# Varying a nanobody against a plasmid stabilization system protein

The target is a plasmid stabilization system protein: MTRIELAPEVADDFEWILDHLDHYRANDPAARIREIIDAIGVLASNPLIGRPTDNDNRELVIGRRSHGYLALYRYVAGIDTVFVLAVRSQREAGFER

The starting binder is a 124-residue nanobody: EVQLVESGGGVVQPGRSLRLSCAASGFKFRRYAMHWVRQAPGKGLEWIGYIFLRVYTDYNPSLKSLVTISRDDSTNTLYLQMNSLRAEDTAIYYCAKLEGGSIFLTSPADADYWGKGTLVTVSS

Backbone model:
Amino acid sequence: MTRIELAPEVADDFEWILDHLDHYRANDPAARIREIIDAIGVLASNPLIGRPTDNDNRELVIGRRSHGYLALYRYVAGIDTVFVLAVRSQREAGFER
Amino acid sequence: EVQLVESGGGVVQPGRSLRLSCAASGFKFRRYAMHWVRQAPGKGLEWIGYIFLRVYTDYNPSLKSLVTISRDDSTNTLYLQMNSLRAEDTAIYYCAKLEGGSIFLTSPADADYWGKGTLVTVSS
Repeated sequence: MTRIELAPEVADDFEWILDHLDHYRANDPAARIREIIDAIGVLASNPLIGRPTDNDNRELVIGRRSHGYLALYRYVAGIDTVFVLAVRSQREAGFER
Repeated sequence: EVQLVESGGGVVQPGRSLRLSCAASGFKFRRYAMHWVRQAPGKGLEWIGYIFLRVYTDYNPSLKSLVTISRDDSTNTLYLQMNSLRAEDTAIYYCAKLEGGSIFLTSPADADYWGKGTLVTVSS
């Protein structure tokens, strides 16, 4: 199984998503986070499933069209590891780090 | 330096409940998934579960009905609530974290930082 590493800053991305969901009084914010983490977990057996982008990075599309999320990641084949670099909602600006 | 200090162990009677604590320091606690692992006498390490952020927990299926993991990010403290304790729950209990931001353990032994553990003995 491919190893999955989240950059520590990704916790901040999740906190922003949770704060947004709390602001709109969304039902069950924890279920939304679980959906995102479960989708990222698919990369353990499918590390190349995301759409290629710049600099050997890939984007994983997560969830529904209107309220989905993107995970920016890079797969390093030499150590069989996915590095998740950012997570955002599809309605937000790009991955500024 | 990363420090993890478990507490709350002791001798308890079967059927009772116990809450363990893990005091964390030396890192930005809220950014990391935190794990509980135990080792019964003469046995291997057994993963109990983890918590990431304030909302996401996952548990070993065999223990899911007996344990609850929580955290308090304002005090950098991780908790393990155990209910309906049995003799087979006798073990040293450890809190653990990974060096990176990984929330997925392949094996309990792969955790990078551990406490010294706290002994729980379930005995009548």

The target site combines a strand, Arg3 to Leu6, with a helical surface. It offers hydrophobic side chains, including Leu6, Phe14 and Ile37, beside acidic ones such as Asp12 and Glu15.

All structures and binding outcomes here come from computation, not measurement. Mutations are always in the binder, and numbering runs sequentially along each chain rather than following an antibody scheme. Each candidate is built on and compared with the reference, the best design so far.

## 1. p.Arg31Lys

Arg31 in CDR1 rests against target Pro8 and Ala11 and forms a salt bridge with Asp12. Here's the takeaway: predicted binding holds steady, and the reference stays. Lysine keeps these contacts, probably because it is also long and positive.

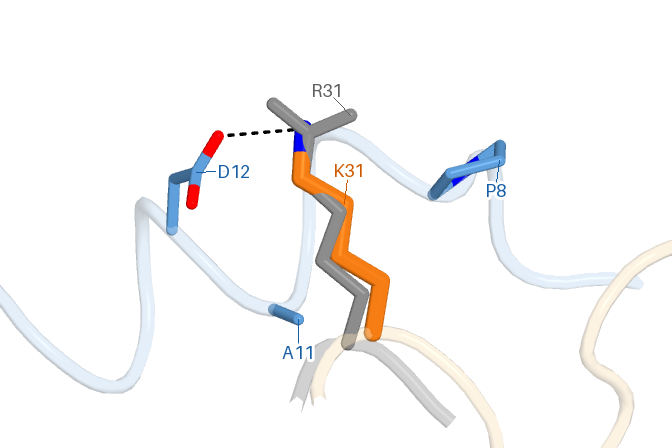
Binder p.Arg31Lys, with the old side chain gray, the new one orange, and target Pro8, Ala11 and Asp12 blue. These views use one predicted model apiece and draw its polar contacts as dashes; the text goes by what most predictions agree on, which may be fewer bonds.

## 2. p.Arg31His/p.Arg54Met

These arginines pair with target Asp12 and Glu15, respectively. The mutations compromise predicted affinity. His31 touches target Ala11 and hydrogen-bonds to Asp12, while Met54 finds no steady partner. Losing both salt bridges at once may be the cost.

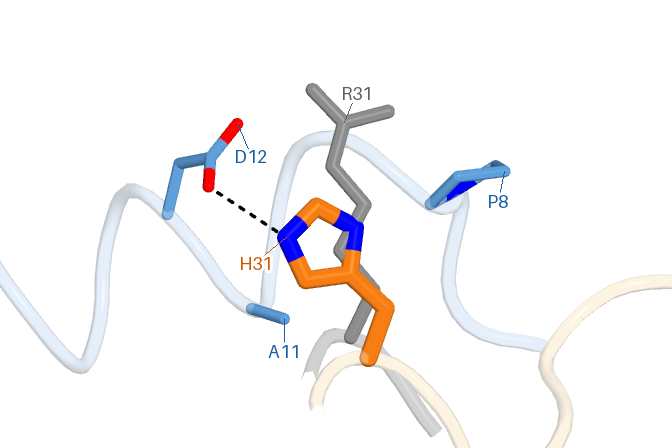
Binder p.Arg31His beside target Pro8, Ala11 and Asp12.

## 3. p.Arg30His

Arg30 forms a salt bridge with target Glu15. Given p.Arg30His, the candidate is expected to roughly equal the reference and is not kept. Histidine hydrogen-bonds to target Asp12, perhaps offsetting the loss.

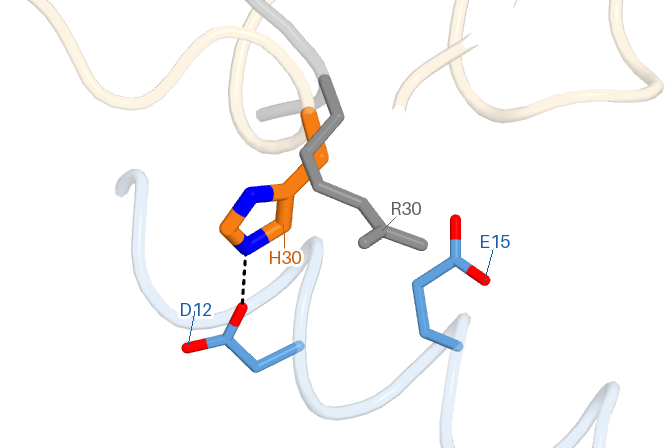
Binder p.Arg30His with target Asp12 and Glu15.

## 4. p.Arg54Tyr

Arg54 in CDR2 also pairs with target Glu15. Introduced into the binder, tyrosine conserves modelled affinity, leaving the reference unchanged. Its ring meets target Leu18, apparently trading charge attraction for hydrophobic contact.

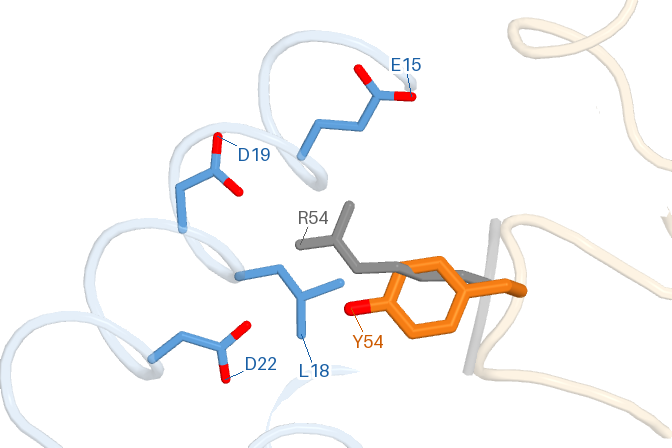
Binder p.Arg54Tyr near target Glu15 and Leu18.

## 5. p.Phe52Tyr

Phe52 in CDR2 nestles among target Leu6, Ala11, Phe14 and Ile37. The predicted effect on binding is positive, and Tyr52 is carried forward. Tyrosine adds a hydroxyl but touches the same residues, so the contacts do not explain the gain.

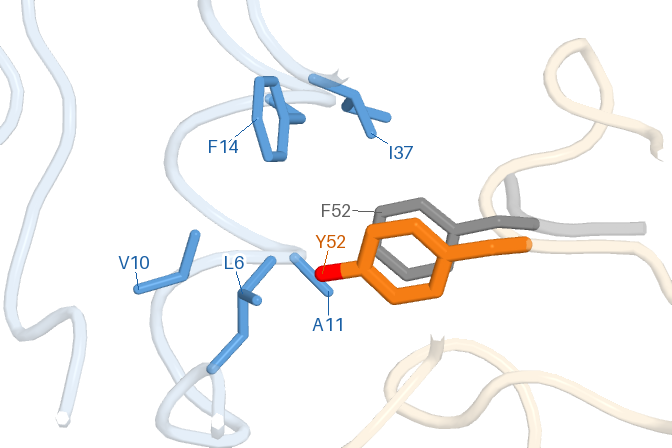
Binder p.Phe52Tyr among target Leu6, Ala11, Phe14 and Ile37.

## 6. p.Arg31Tyr/p.Phe104Ile

Arg31 contacts target Pro8, Ala11 and Asp12, while Phe104 in CDR3 covers target Ile4, Ile37 and Gly41. As for this pair, computed binding is essentially unaffected, and neither mutation is kept. Tyr31 touches target Pro8 and hydrogen-bonds to Asp12. Ile104 makes no lasting contact, and why that is tolerated is unclear.

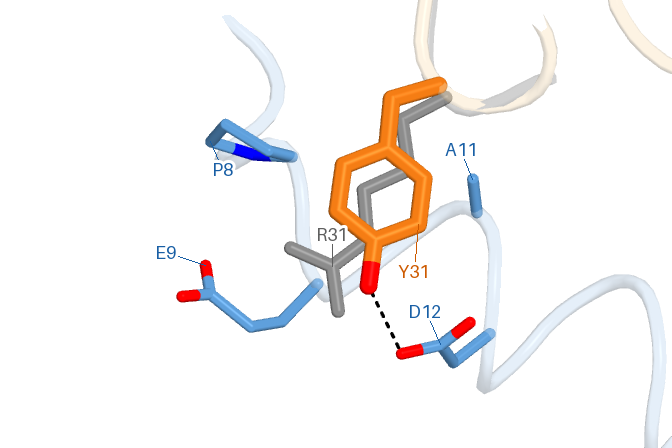
Binder p.Arg31Tyr beside target Pro8 and Asp12.

## 7. p.Leu53Arg/p.Thr57Glu

Leu53 lies against target Ala11 and Phe14, and the binder backbone at Thr57 hydrogen-bonds to target Arg34. The takeaway: predicted binding deteriorates sharply. The binder cannot be placed reliably, so its new contacts are unknown. Charge on a hydrophobic patch is a plausible problem, though either mutation could contribute.

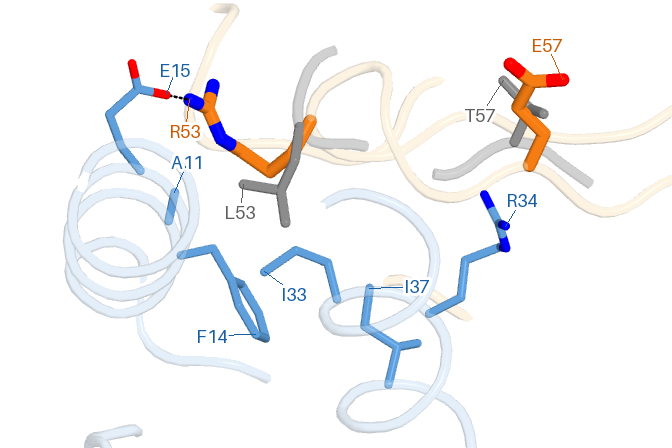
Binder p.Leu53Arg/p.Thr57Glu with target Ala11, Phe14 and Arg34.

## 8. p.Gly101Leu/p.Ser102Asn

Both CDR3 residues hydrogen-bond through their backbones to target Glu5, and Gly101 also pairs with the backbone of target Leu6. The mutations boost predicted affinity, and both join the reference. Leu101 keeps its backbone bonds and leans on target Leu6, Asn102 bonds to the backbone of target Ile4, and binder Phe104 reaches target Ile40. Together they may seat the loop more snugly along the strand.

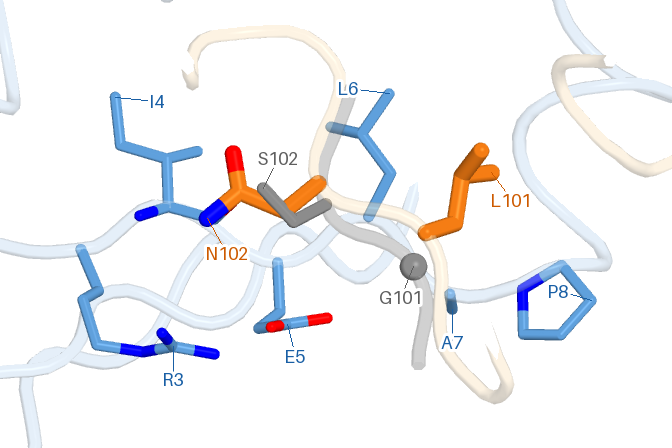
Binder p.Gly101Leu/p.Ser102Asn along target Ile4, Glu5 and Leu6.

## 9. p.Arg31Asn/p.Leu53Lys

Arg31 now forms salt bridges with target Glu9 and Asp12, while Leu53 covers target Ala11 and Phe14. Given these mutations, the candidate is expected to fall far short of the reference. Asn31 touches only target Ala11, and Lys53 leaves target Phe14 and pairs with Glu15. Binder Tyr52 also loses packing. The new salt bridge seemingly cannot repay these losses.

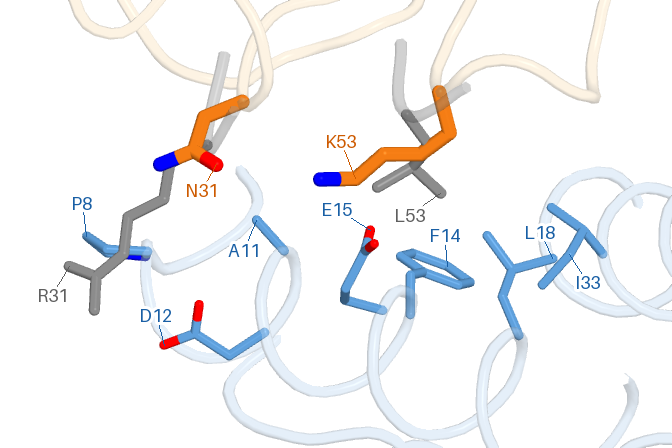
Binder p.Arg31Asn/p.Leu53Lys with target Ala11, Asp12, Phe14 and Glu15.

## 10. p.Asn102His/p.Ile103Val

Asn102 bonds to the backbone of target Ile4, and Ile103 spans target Leu6 and Ile37. Introduced together, the mutations lower modelled affinity. His102 rests on target Glu5. Val103 gains packing and a backbone bond with target Ile4 but misses Ile37, and binder Phe104 loses target Ile40. A looser hold on the helix may be responsible.

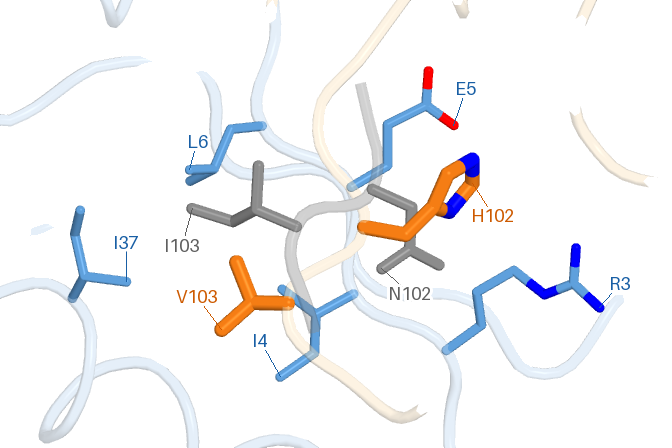
Binder p.Asn102His/p.Ile103Val with target Ile4, Glu5, Leu6 and Ile37.

## 11. p.Leu101Ile/p.Ala111Leu

Leu101 engages target Glu5 and Leu6, whereas Ala111 has no steady target partner. The computed effect on binding is positive, and both mutations carry forward. Ile101 keeps those contacts and adds target Pro8, while Leu111 stays off the interface. Isoleucine's branching may fit better, but its contribution is not isolated.

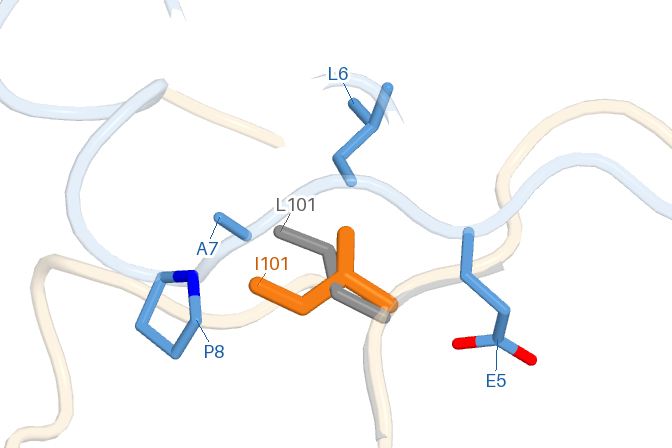
Binder p.Leu101Ile beside target Glu5, Leu6 and Pro8.

## 12. p.Tyr32Phe/p.Arg54Tyr

Tyr32 touches target Pro8, and Arg54 pairs with target Glu15 and Asp19. With this pair, predicted binding suffers badly. Phe32 disengages, Tyr54 meets target Leu18 and hydrogen-bonds to Asp22, and binder Tyr52 loses target Leu6 and Ala11. Candidate 4 tolerates Tyr54, which points toward Phe32 or the combination, although the reference has since changed.

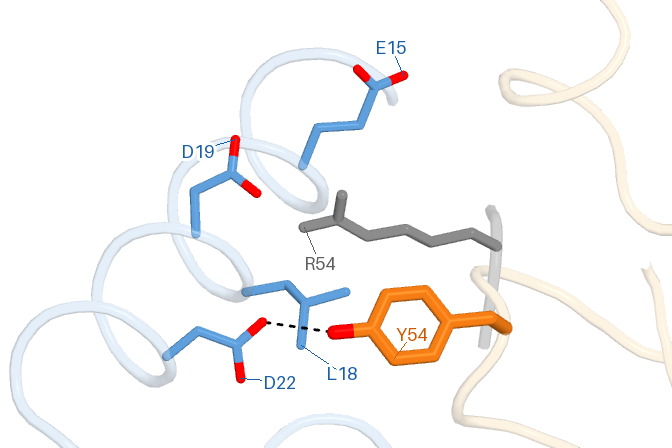
Binder p.Arg54Tyr with target Glu15, Leu18, Asp19 and Asp22.

## 13. p.Tyr52Phe/p.Tyr56Thr

Tyr52 sits on its hydrophobic patch, here also hydrogen-bonding to the backbone of target Ala11. Tyr56 lies on target Arg34 and Ile37. The takeaway: modelled binding deteriorates greatly. Phe52 retains only target Phe14 and Ile37, and Thr56 touches target Ile33 and Arg34. Undoing candidate 5 probably hurts, and shrinking position 56 may add to it.

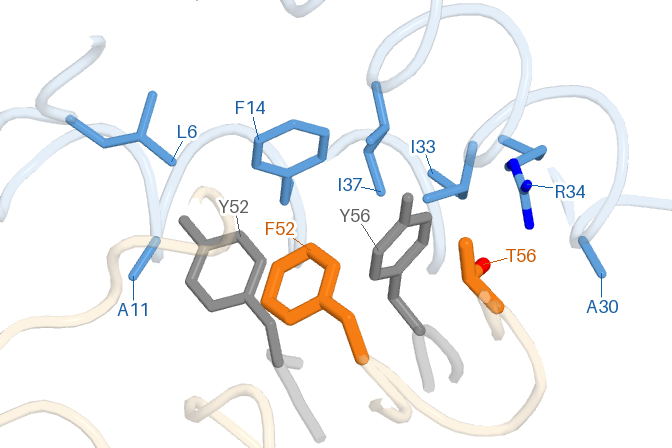
Binder p.Tyr52Phe/p.Tyr56Thr with target Ala11, Phe14, Arg34 and Ile37.

## 14. p.Lys28Thr/p.Asp58Val

Neither Lys28 in CDR1 nor Asp58 in CDR2 touches the target consistently. The mutations boost predicted affinity, and both enter the reference. Their replacements make no steady contact either, so the interface offers no explanation.

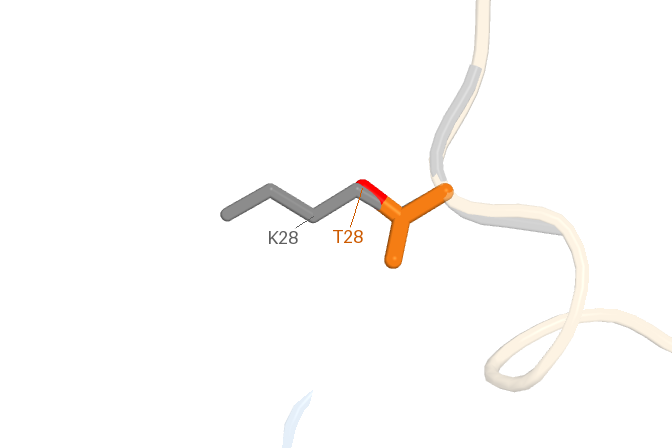
Binder p.Lys28Thr, with no target residue near enough to draw.

## 15. p.Val55Leu/p.Tyr56Pro

Val55 fits among target Leu18, Ala30 and Ile33, and Tyr56 covers target Arg34 and Ile37. Given these mutations, the candidate is expected to fall short of the reference. Leu55 keeps only target Ile33, and Pro56 touches only target Ala30. Proline removes an aromatic ring and restricts the backbone, so the pair may reshape CDR2.

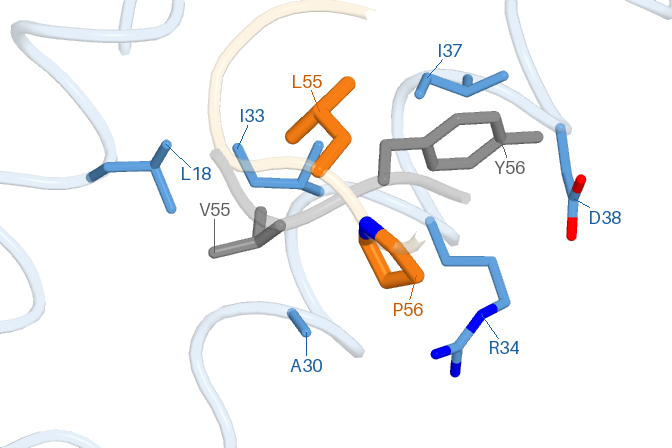
Binder p.Val55Leu/p.Tyr56Pro with target Leu18, Ala30, Ile33 and Arg34.

## 16. p.Tyr52Trp/p.Ile101His

Tyr52 contacts target Leu6, Ala11 and Phe14, while Ile101 engages target Glu5, Leu6 and Pro8. Introduced together, the mutations conserve computed affinity, and the reference stands. Both new residues preserve those contacts, and Trp52 adds target Ile37, suggesting room for larger side chains.

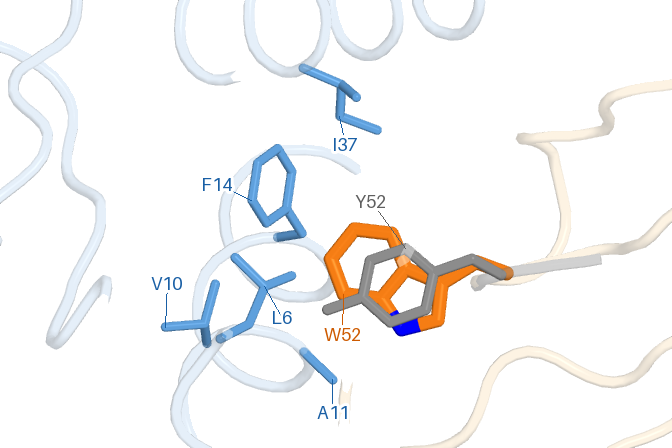
Binder p.Tyr52Trp among target Leu6, Ala11, Phe14 and Ile37.

## 17. p.Ile101Leu/p.Ile103Asn

The backbone of Ile101 bonds to target Glu5 and Leu6, and Ile103 sits against target Leu6 and Ile37. The predicted effect on binding is strongly negative. Leu101 touches the target from Glu5 to Pro8 and at Phe83 but loses its backbone bonds, while Asn103 only grazes the strand. Since Leu101 keeps those bonds in candidate 8, polar asparagine on a hydrophobic surface is the likelier culprit.

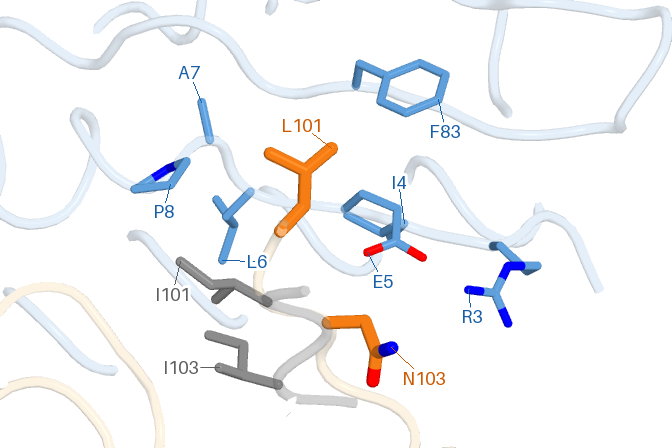
Binder p.Ile101Leu/p.Ile103Asn with target Arg3 to Pro8 and Phe83.

## 18. p.Arg30Ser/p.Tyr52Val

Arg30 now pairs with target Asp12, and Tyr52 covers target Leu6, Ala11 and Phe14. In this case, modelled binding suffers severely. Neither replacement stays in contact with the target, probably because both are too short.

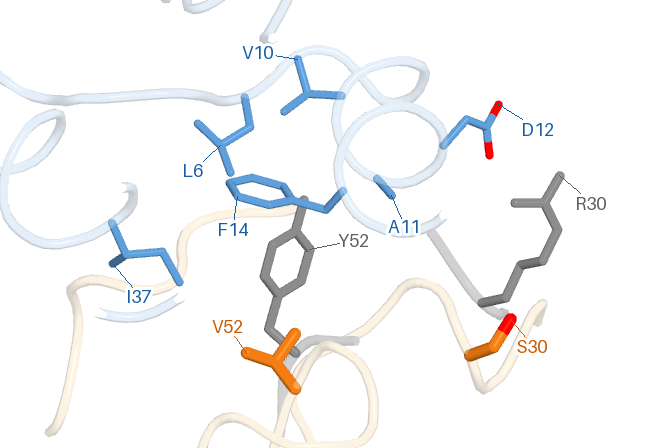
Binder p.Arg30Ser/p.Tyr52Val with target Leu6, Ala11, Asp12 and Phe14.

## 19. p.Leu53Val

Leu53 rests on target Ala11 and Phe14. Here's the takeaway: predicted binding holds steady, and leucine stays. Valine touches the same residues, so a smaller hydrophobic group seems sufficient, even though binder Val55 loses its packing.

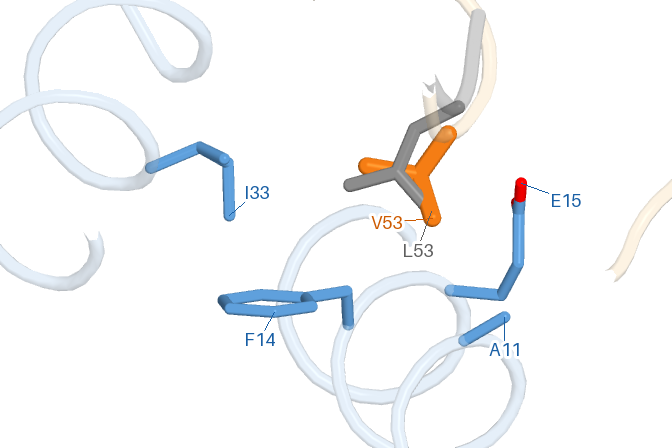
Binder p.Leu53Val beside target Ala11 and Phe14.

## The resulting design and what the target favors

Candidate 14 is the best overall, with a confidently modelled interface and far better predicted binding than the start. It carries p.Lys28Thr/p.Phe52Tyr/p.Asp58Val/p.Gly101Ile/p.Ser102Asn/p.Ala111Leu.

Its sequence is: EVQLVESGGGVVQPGRSLRLSCAASGFTFRRYAMHWVRQAPGKGLEWIGYIYLRVYTVYNPSLKSLVTISRDDSTNTLYLQMNSLRAEDTAIYYCAKLEGINIFLTSPADLDYWGKGTLVTVSS

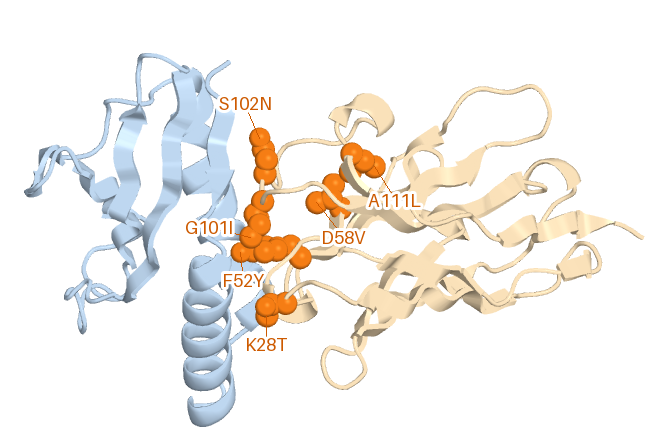
The final complex, with the target pale blue, the binder pale orange, and side chains that differ from the start as orange spheres.

The predictions favor a binder that covers the target's hydrophobic surface with CDR2: a large aromatic at 52 (tyrosine over phenylalanine), leucine or valine at 53, and Val55 and Tyr56 alongside. In CDR3, they favor a residue such as isoleucine at 101 that adds packing while its backbone bonds to the target strand, together with Asn102 and a hydrophobic Ile103. Positive side chains at binder positions 30, 31 and 54 suit the target's acidic residues, though each charge appears individually replaceable.

The warnings come from paired mutations, so individual blame is uncertain. Still, the predictions favor keeping binder Tyr32 and avoiding charge at 53, small residues at 52 or 56, a polar residue at 103, and the removal of several salt bridges at once.